# Shaping a minibinder against a phosphopantetheine-binding protein

A serine at the start of a helix, flanked by an aspartate and a phenylalanine, is the landmark of this site. The target was a phosphopantetheine-binding protein from Micromonosporaceae, possibly a single domain of it, and the binder was a three-helix protein of 65 residues. All structures and changes in binding described here were computed, not measured.

Target sequence: MIIESPVDTPSVPWHPRYEQVLREHLPDAAATLRGSDSLFDLGLDSFDMVELLVALEAAFGVIFPDETLTADTFATVGSLWAALAELLPTPPDGLADNSPPRADDRSGGR

Starting binder: RRRRRERVRRLVDRLSPAALRRYLRLVRSLLEAGPRSGDNADVGYELRQSGIELIEEVERRARRA

Predicted complex (target, then binder):
Amino acid sequence: MIIESPVDTPSVPWHPRYEQVLREHLPDAAATLRGSDSLFDLGLDSFDMVELLVALEAAFGVIFPDETLTADTFATVGSLWAALAELLPTPPDGLADNSPPRADDRSGGR
Amino acid sequence: RRRRRERVRRLVDRLSPAALRRYLRLVRSLLEAGPRSGDNADVGYELRQSGIELIEEVERRARRA
């Protein structure tokens, strides 16, 4: 089974480290994780979700805001990743960029 | 799956009281929401039991401190 296409774009929307941490808490390694997969259906219980929360905060150096500590956030692989991604620093191209914003300011509004 | 009580104790032993309060917020939300869309009852039961045990252990430790 091996695939593969040459280095595809990542086949998943999340950082590989997120998946690594998540799989450390799964009871069995699923062959493929999809963003719609329910964390409960993957076998996590409340202890696992708390441990996963702690592990993600440690691995990425972030703290989830209290308002994100909800069942909706932890419903699926994708929803948890989305909440984590909001906390991560921008990718390297988040350089403070010297490109000016588009200057489409119409300061001469008449 | 097996020694849920041991897992609870290890988790509570590692965390500060402030961290435990944050994590209980998540646990309580999971208990209130239950499985999404009325998922199968087995999943909801396991989530509920693990959350209840965690809450009870944290409360027990608060009484001892």

Mutations always refer to the binder. Each variant was made from, and compared with, the best design so far, called the template.

## 1. Leu54Phe

Leu54Phe was predicted to strengthen binding. In the binder's third helix, leucine had rested against the target's Phe47, and the phenylalanine also reached Val50. The larger ring probably covered more of this hydrophobic patch. The variant became the template.

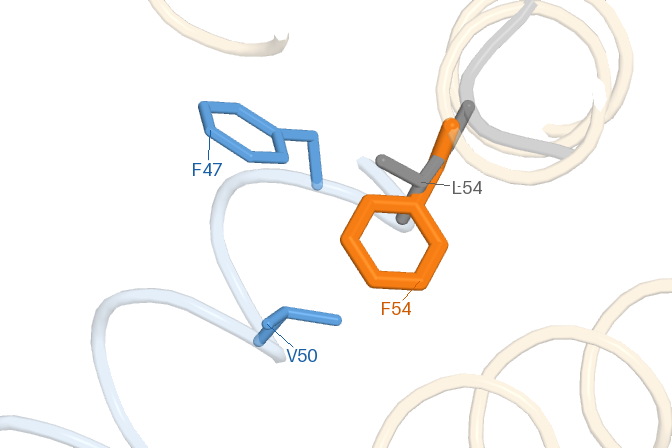
Leu54Phe beside target Phe47 and Val50, with the old side chain gray, the new one orange and target residues blue. Each close-up shows one of several predicted models, with close polar atoms joined by dashes; only those that persist from model to model count as bonds in the text.

## 2. Leu26Phe

After Leu26Phe, the modelled binder held on about as tightly as the template, which was kept. This second-helix leucine lay against the target's Leu69, Thr70 and Phe74, and the ring added Met49, Val50 and Leu53. The binder's Arg25 and Ser29 lost packing contacts, perhaps cancelling the gain.

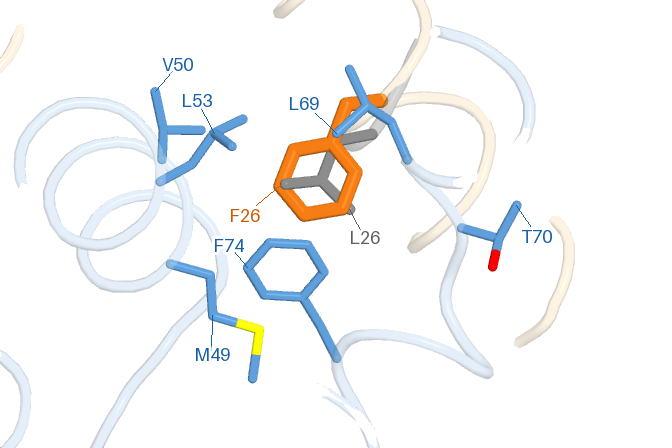
Leu26Phe among target Met49, Val50, Leu53, Leu69, Thr70 and Phe74.

## 3. Leu26Tyr

With Leu26Tyr, the predicted interface was better than the template's. Tyrosine kept the leucine's partners and added the target's Met49 and Leu53, while the binder's Leu11 and Leu15 gained contacts and Arg22 lost a salt bridge. The contacts do not explain why tyrosine helped where phenylalanine had not. It was carried forward.

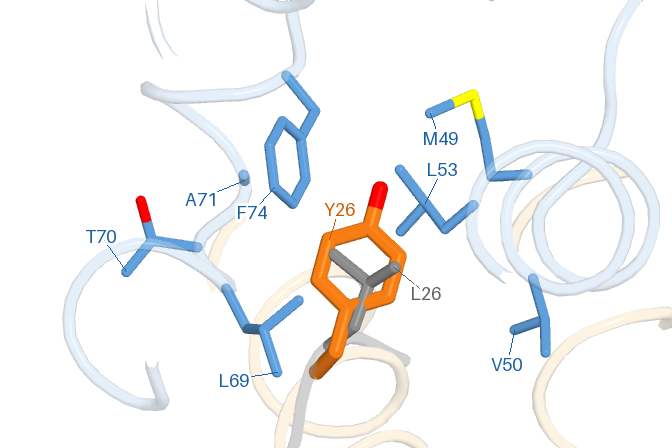
Leu26Tyr among target Met49, Leu53, Leu69, Thr70 and Phe74.

## 4. Phe54Gly

Phe54Gly greatly weakened predicted binding, and the binder could no longer be placed reliably. Glycine has no side chain to cover the target's Phe47 and Val50, and it may also have loosened the third helix. The template stood.

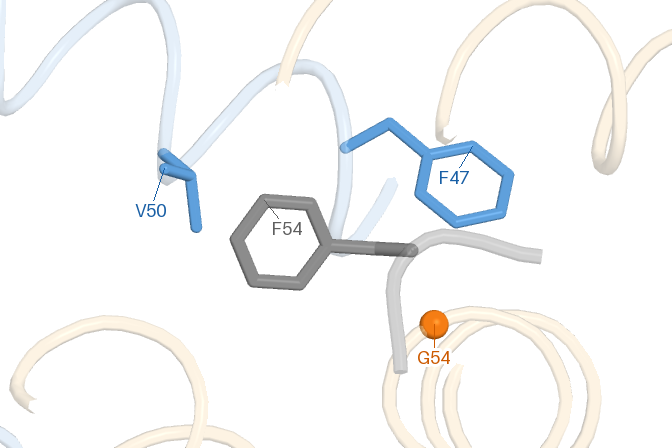
Phe54Gly opposite target Phe47 and Val50.

## 5. Arg7Tyr

After Arg7Tyr, the binder was expected to hold more loosely, and the mutation was dropped. This first-helix arginine had lain along the target's Phe47 while forming salt bridges with Asp48 and Glu51. Tyrosine kept only the Phe47 contact, suggesting that the charge mattered. The binder's Arg4 and Phe54 also lost touch with that ring.

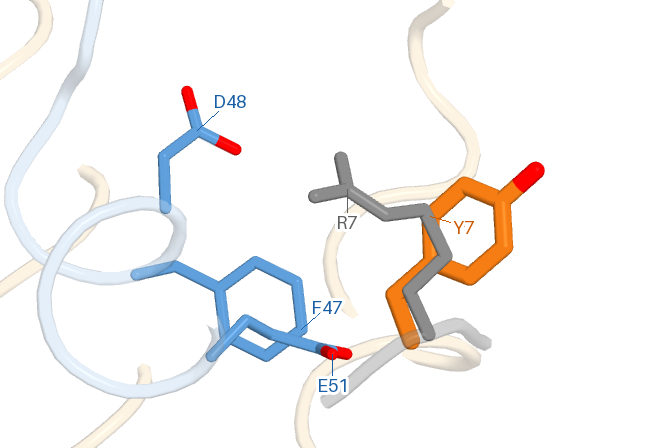
Arg7Tyr near target Phe47, Asp48 and Glu51.

## 6. Tyr26Phe/Glu46Asn/Leu47Phe/Ser50Ala

Tyr26Phe/Glu46Asn/Leu47Phe/Ser50Ala gave a better computed interface and became the template. Phe26 traded the target's Thr70 for Val50. In the third helix, Asn46 removed a negative charge close to the target's Asp45. The binder's new Phe47 kept the leucine's contact with Phe40 and its backbone hydrogen bond to Ser46, and spread over Asp45, Ser46 and Met49. Ala50 gave up a hydrogen bond to Ser46 but touched the target's Phe47.

Less repulsion and fuller packing are both plausible causes, but no single mutation can take the credit.

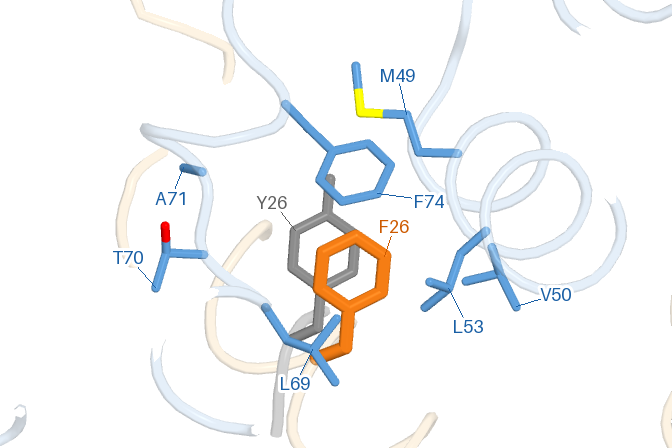
Tyr26Phe among target Met49, Val50, Leu53, Leu69, Thr70 and Phe74.

## 7. Arg7Leu/Phe47Ile

The predicted effect of Arg7Leu/Phe47Ile was to weaken binding greatly. Leu7 still touched the target's Phe47 but could not pair with Asp48 or Glu51. The binder's Ile47, shorter than the ring it replaced, lost side-chain packing with the target's Ser46 and Met49. Either loss could have contributed, and neither mutation was kept.

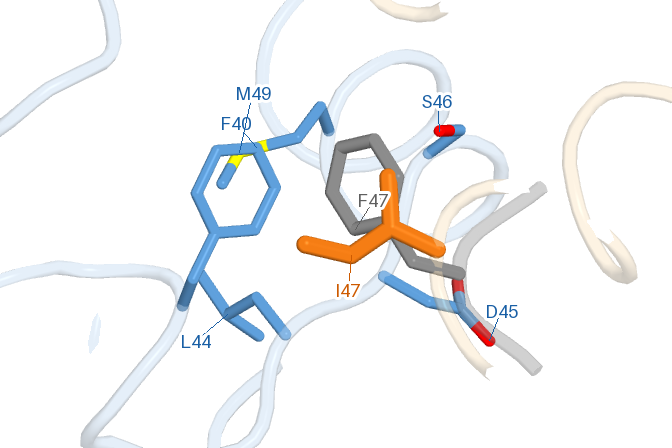
Phe47Ile near target Phe40, Asp45, Ser46 and Met49.

## 8. Arg22Leu/Phe26His/Gly44Thr

After Arg22Leu/Phe26His/Gly44Thr, the modelled hold was far looser, with no trustworthy binding arrangement, so the template stayed. Leucine could not reproduce the second-helix arginine's salt bridge to the target's Glu57 or its hydrogen bond to the Phe64 backbone. Histidine brought a polar ring to a hydrophobic pocket, and threonine added a branched side chain near the target's Phe40. The individual effects could not be separated.

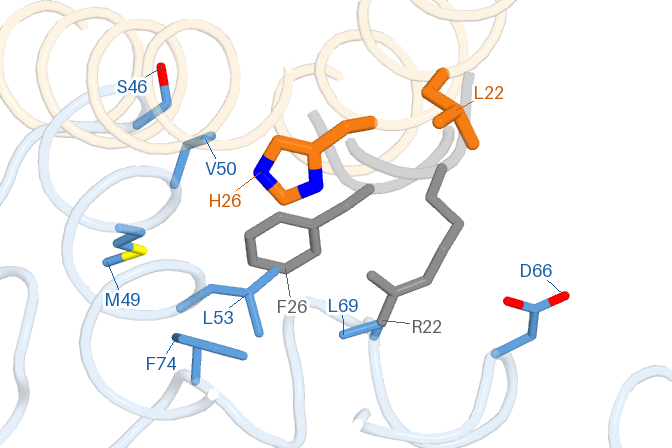
Phe26His and Arg22Leu laid onto the template's pose, near target Met49, Leu53, Asp66, Leu69 and Phe74.

## 9. Arg4Glu/Arg7Ala

Arg4Glu/Arg7Ala made the predicted interface worse and was discarded. The two arginines had flanked the target's Phe47 and paired with Asp45, Asp48 and Glu51. Glu4 made no lasting contact, and Ala7 only grazed the ring. This acidic edge of the target appeared to prefer long, positive side chains.

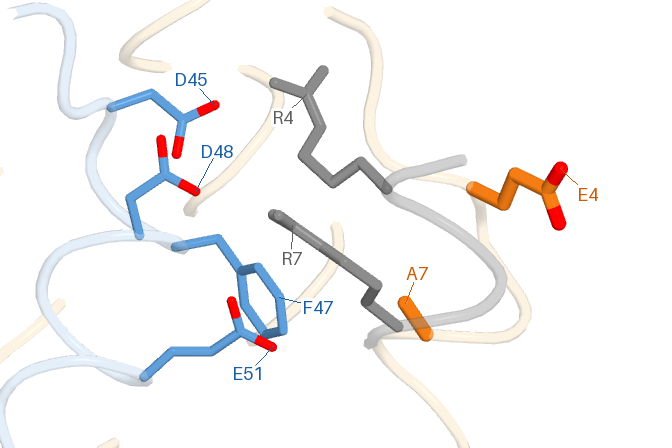
Arg4Glu and Arg7Ala facing target Asp45, Phe47, Asp48 and Glu51.

## 10. Val8Ile/Val43Ala

Val8Ile/Val43Ala strengthened computed binding and was carried forward. Neither position changed partners: Ile8 in the first helix still met the target's Phe47, and Ala43 in the third still met Phe40. Isoleucine may have fitted more snugly, and alanine suits a helix better than valine, but the contacts leave the gain unexplained.

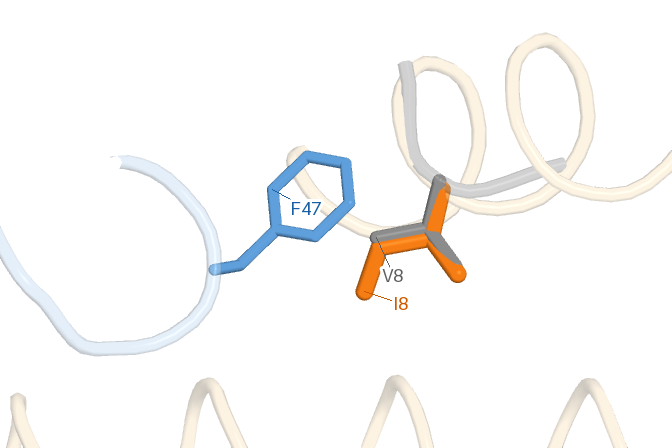
Val8Ile against target Phe47.

## 11. Phe26Met/Asn40Asp/Ala50Lys

After Phe26Met/Asn40Asp/Ala50Lys, the binder was predicted to hold far more loosely, and the template was retained. Met26 kept all the ring's partners. Asp40, in a binder loop, lost a faint contact with the target's Phe40, and Lys50 lay against the target's Asp45 without forming a salt bridge. Such small differences hardly account for the drop, though a flexible methionine or a crowded lysine might have fitted less well.

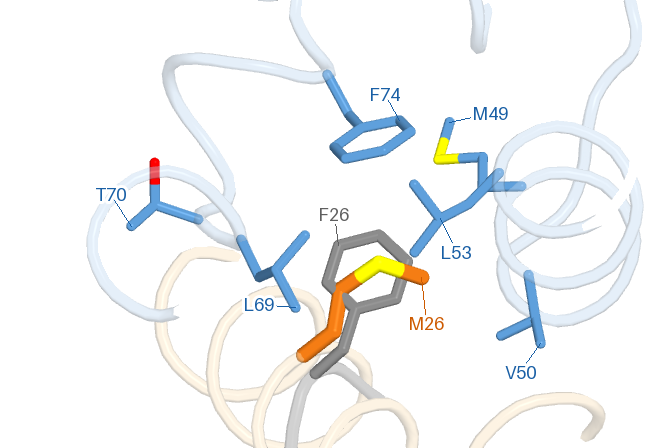
Phe26Met among target Met49, Val50, Leu53, Leu69, Thr70 and Phe74.

## 12. Tyr23Arg/Phe54Tyr

The modelled interface of Tyr23Arg/Phe54Tyr was worse than the template's, so neither mutation was kept. In the second helix, Tyr23 had covered the target's Val50, Leu53 and Val54 and hydrogen-bonded to Glu57. Arginine made a salt bridge with Glu57 but lost Val54, while Tyr54 stayed on the target's Phe47. Poorer hydrophobic coverage may have been the cost, although the added hydroxyl could also have mattered.

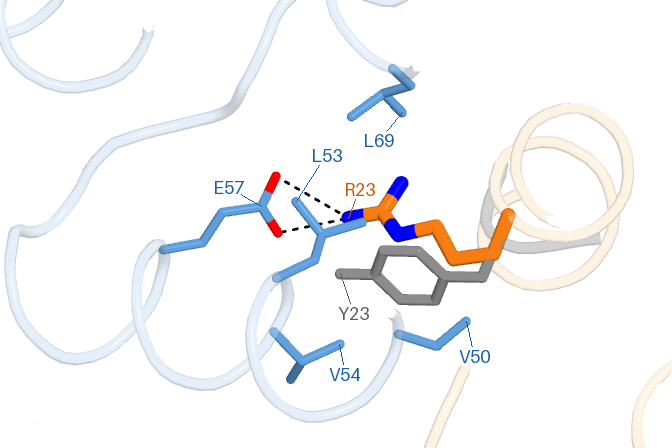
Tyr23Arg near target Val50, Leu53, Val54 and Glu57.

## 13. Asp39Arg/Arg61His

Asp39Arg/Arg61His left predicted binding about as it was, and the template with it. In the loop before the third helix, Arg39 reached the target's Phe40 and Asp41, where aspartate had made no stable contact. Position 61 stayed clear of the target. The binder's Arg25 lost its salt bridge to Asp66, possibly offsetting any benefit.

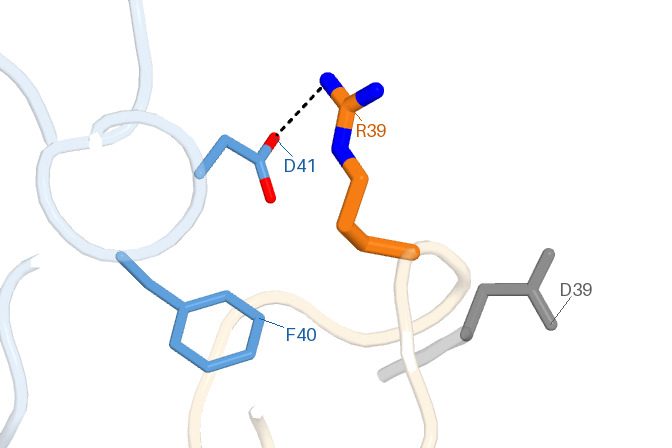
Asp39Arg beside target Phe40 and Asp41.

## 14. Tyr23Phe/Ala43Arg

After Tyr23Phe/Ala43Arg, the computed hold was about as tight as before, and the template remained. Phe23 kept the target's Val50, Leu53 and Val54 but lost the hydrogen bond to Glu57. Arg43 gained a salt bridge to the target's Asp41 and hydrogen bonds to the backbone of Phe40 and Asp41. The changes may have balanced, or both may have mattered little.

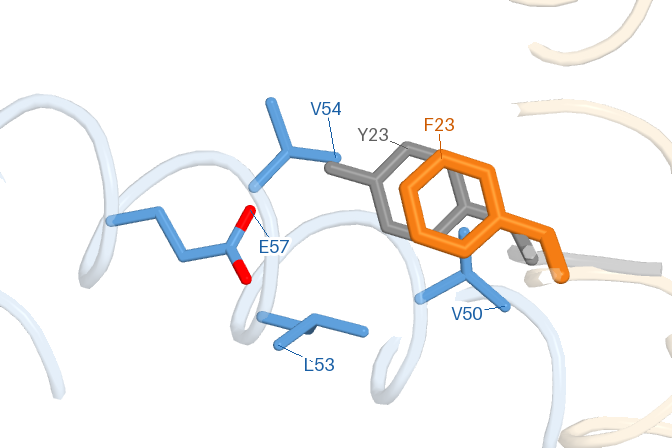
Tyr23Phe against target Val50, Leu53, Val54 and Glu57.

## 15. Arg7Lys/Arg22Trp/Phe47Gln

Arg7Lys/Arg22Trp/Phe47Gln gave a far worse predicted interface, with no dependable placement, and was set aside. Lys7 preserved the charge, but Trp22 could not form the arginine's salt bridges to the target's Glu57 and Asp66. Gln47 put a polar amide where a ring had covered the target's Phe40 and Met49. Those two substitutions were the likelier causes, though neither was tested alone.

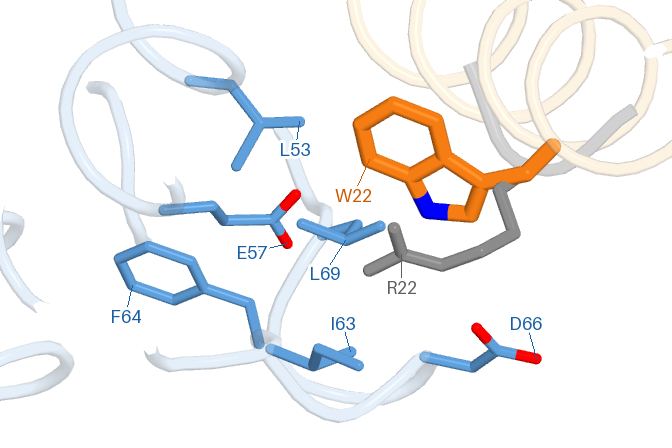
Arg22Trp laid onto the template's pose, near target Glu57, Phe64, Asp66 and Leu69.

## 16. Ile8Leu/Arg22Met/Ala43Pro/Ala50Glu

Ile8Leu/Arg22Met/Ala43Pro/Ala50Glu sharply weakened modelled binding, leaving the binder's position uncertain and the template unchanged. Leu8 was a mild swap beside the target's Phe47, but Met22 removed the charge facing Glu57 and Asp66. Proline could have distorted the third helix, and Glu50 put an acid next to the target's Asp45. Any of these might have been responsible.

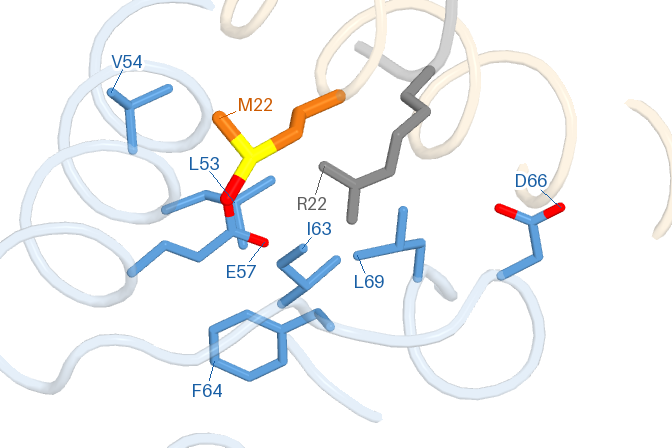
Arg22Met near target Glu57, Phe64, Asp66 and Leu69.

## 17. Arg1Ser/Asp39Arg/Gly44Leu

After Arg1Ser/Asp39Arg/Gly44Leu, the binder was expected to hold more tightly, and all three mutations were carried forward. Position 1 remained out of contact. Arg39 met the target's Phe40 and this time formed a salt bridge with Asp41, while Leu44 settled against Phe40, which glycine had only brushed. Since Arg39 had brought no net gain in variant 13, leucine is a plausible contributor, but it was not isolated.

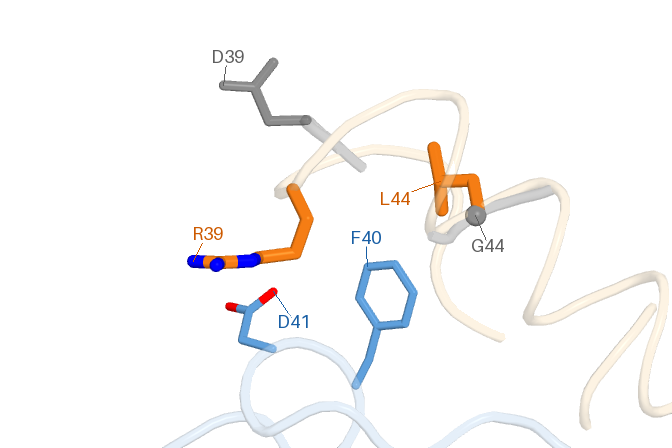
Asp39Arg and Gly44Leu beside target Phe40 and Asp41, with the old binder laid onto the new pose.

## 18. Ala33Phe/Gly51Asn

With Ala33Phe/Gly51Asn, the computed interface was far worse, and the variant was dropped. Phe33, in the second helix, gained packing against the target's Phe40 and Ala71, and Asn51 kept the glycine's backbone hydrogen bond to Ser46. The contacts show no cause, although such a close backbone approach may leave little room for a side chain at position 51.

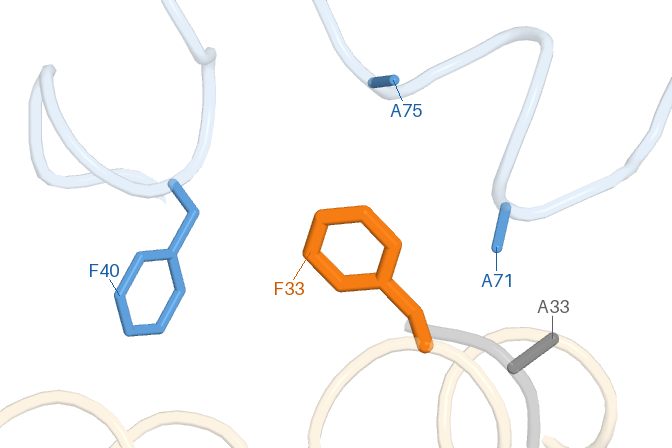
Ala33Phe near target Phe40, Ala71 and Ala75.

## What this target wants from a binder

The best design was variant 17, whose interface was confidently modelled and predicted to be far better than the starting one.

Final binder: SRRRRERIRRLVDRLSPAALRRYLRFVRSLLEAGPRSGRNADALYNFRQAGIEFIEEVERRARRA

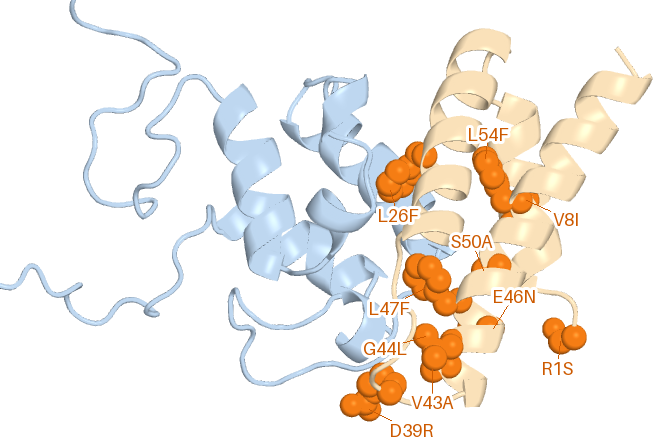
The final complex, with the target pale blue, the binder pale orange and side chains that differ from the start as orange spheres.

The predictions favor broad hydrophobic coverage. Binder Phe54, supported by Ile8 and Leu11, covered the target's Phe47. An aromatic ring at binder position 26 filled the pocket lined by Met49, Leu53, Leu69 and Phe74, with Tyr23 alongside on Val50 and Val54. The binder's Phe47 and Leu44 enclosed the target's Phe40, while the small Ala50 and Gly51 sat close to Asp45 and Ser46.

Around this core, they favor arginines facing the target's acids: Arg4 for Asp45, Arg7 for Asp48 and Glu51, Arg22 for Glu57 and Asp66, and perhaps Arg39 for Asp41.

They most clearly disfavor stripping away the side chain at binder position 54 or trading Arg7 for an uncharged ring. Combined mutations also caution against replacing Arg22, putting non-aromatic or strongly polar residues in place of the binder's Phe26 or Phe47, placing acids near the target's Asp45, and enlarging binder positions 50 and 51.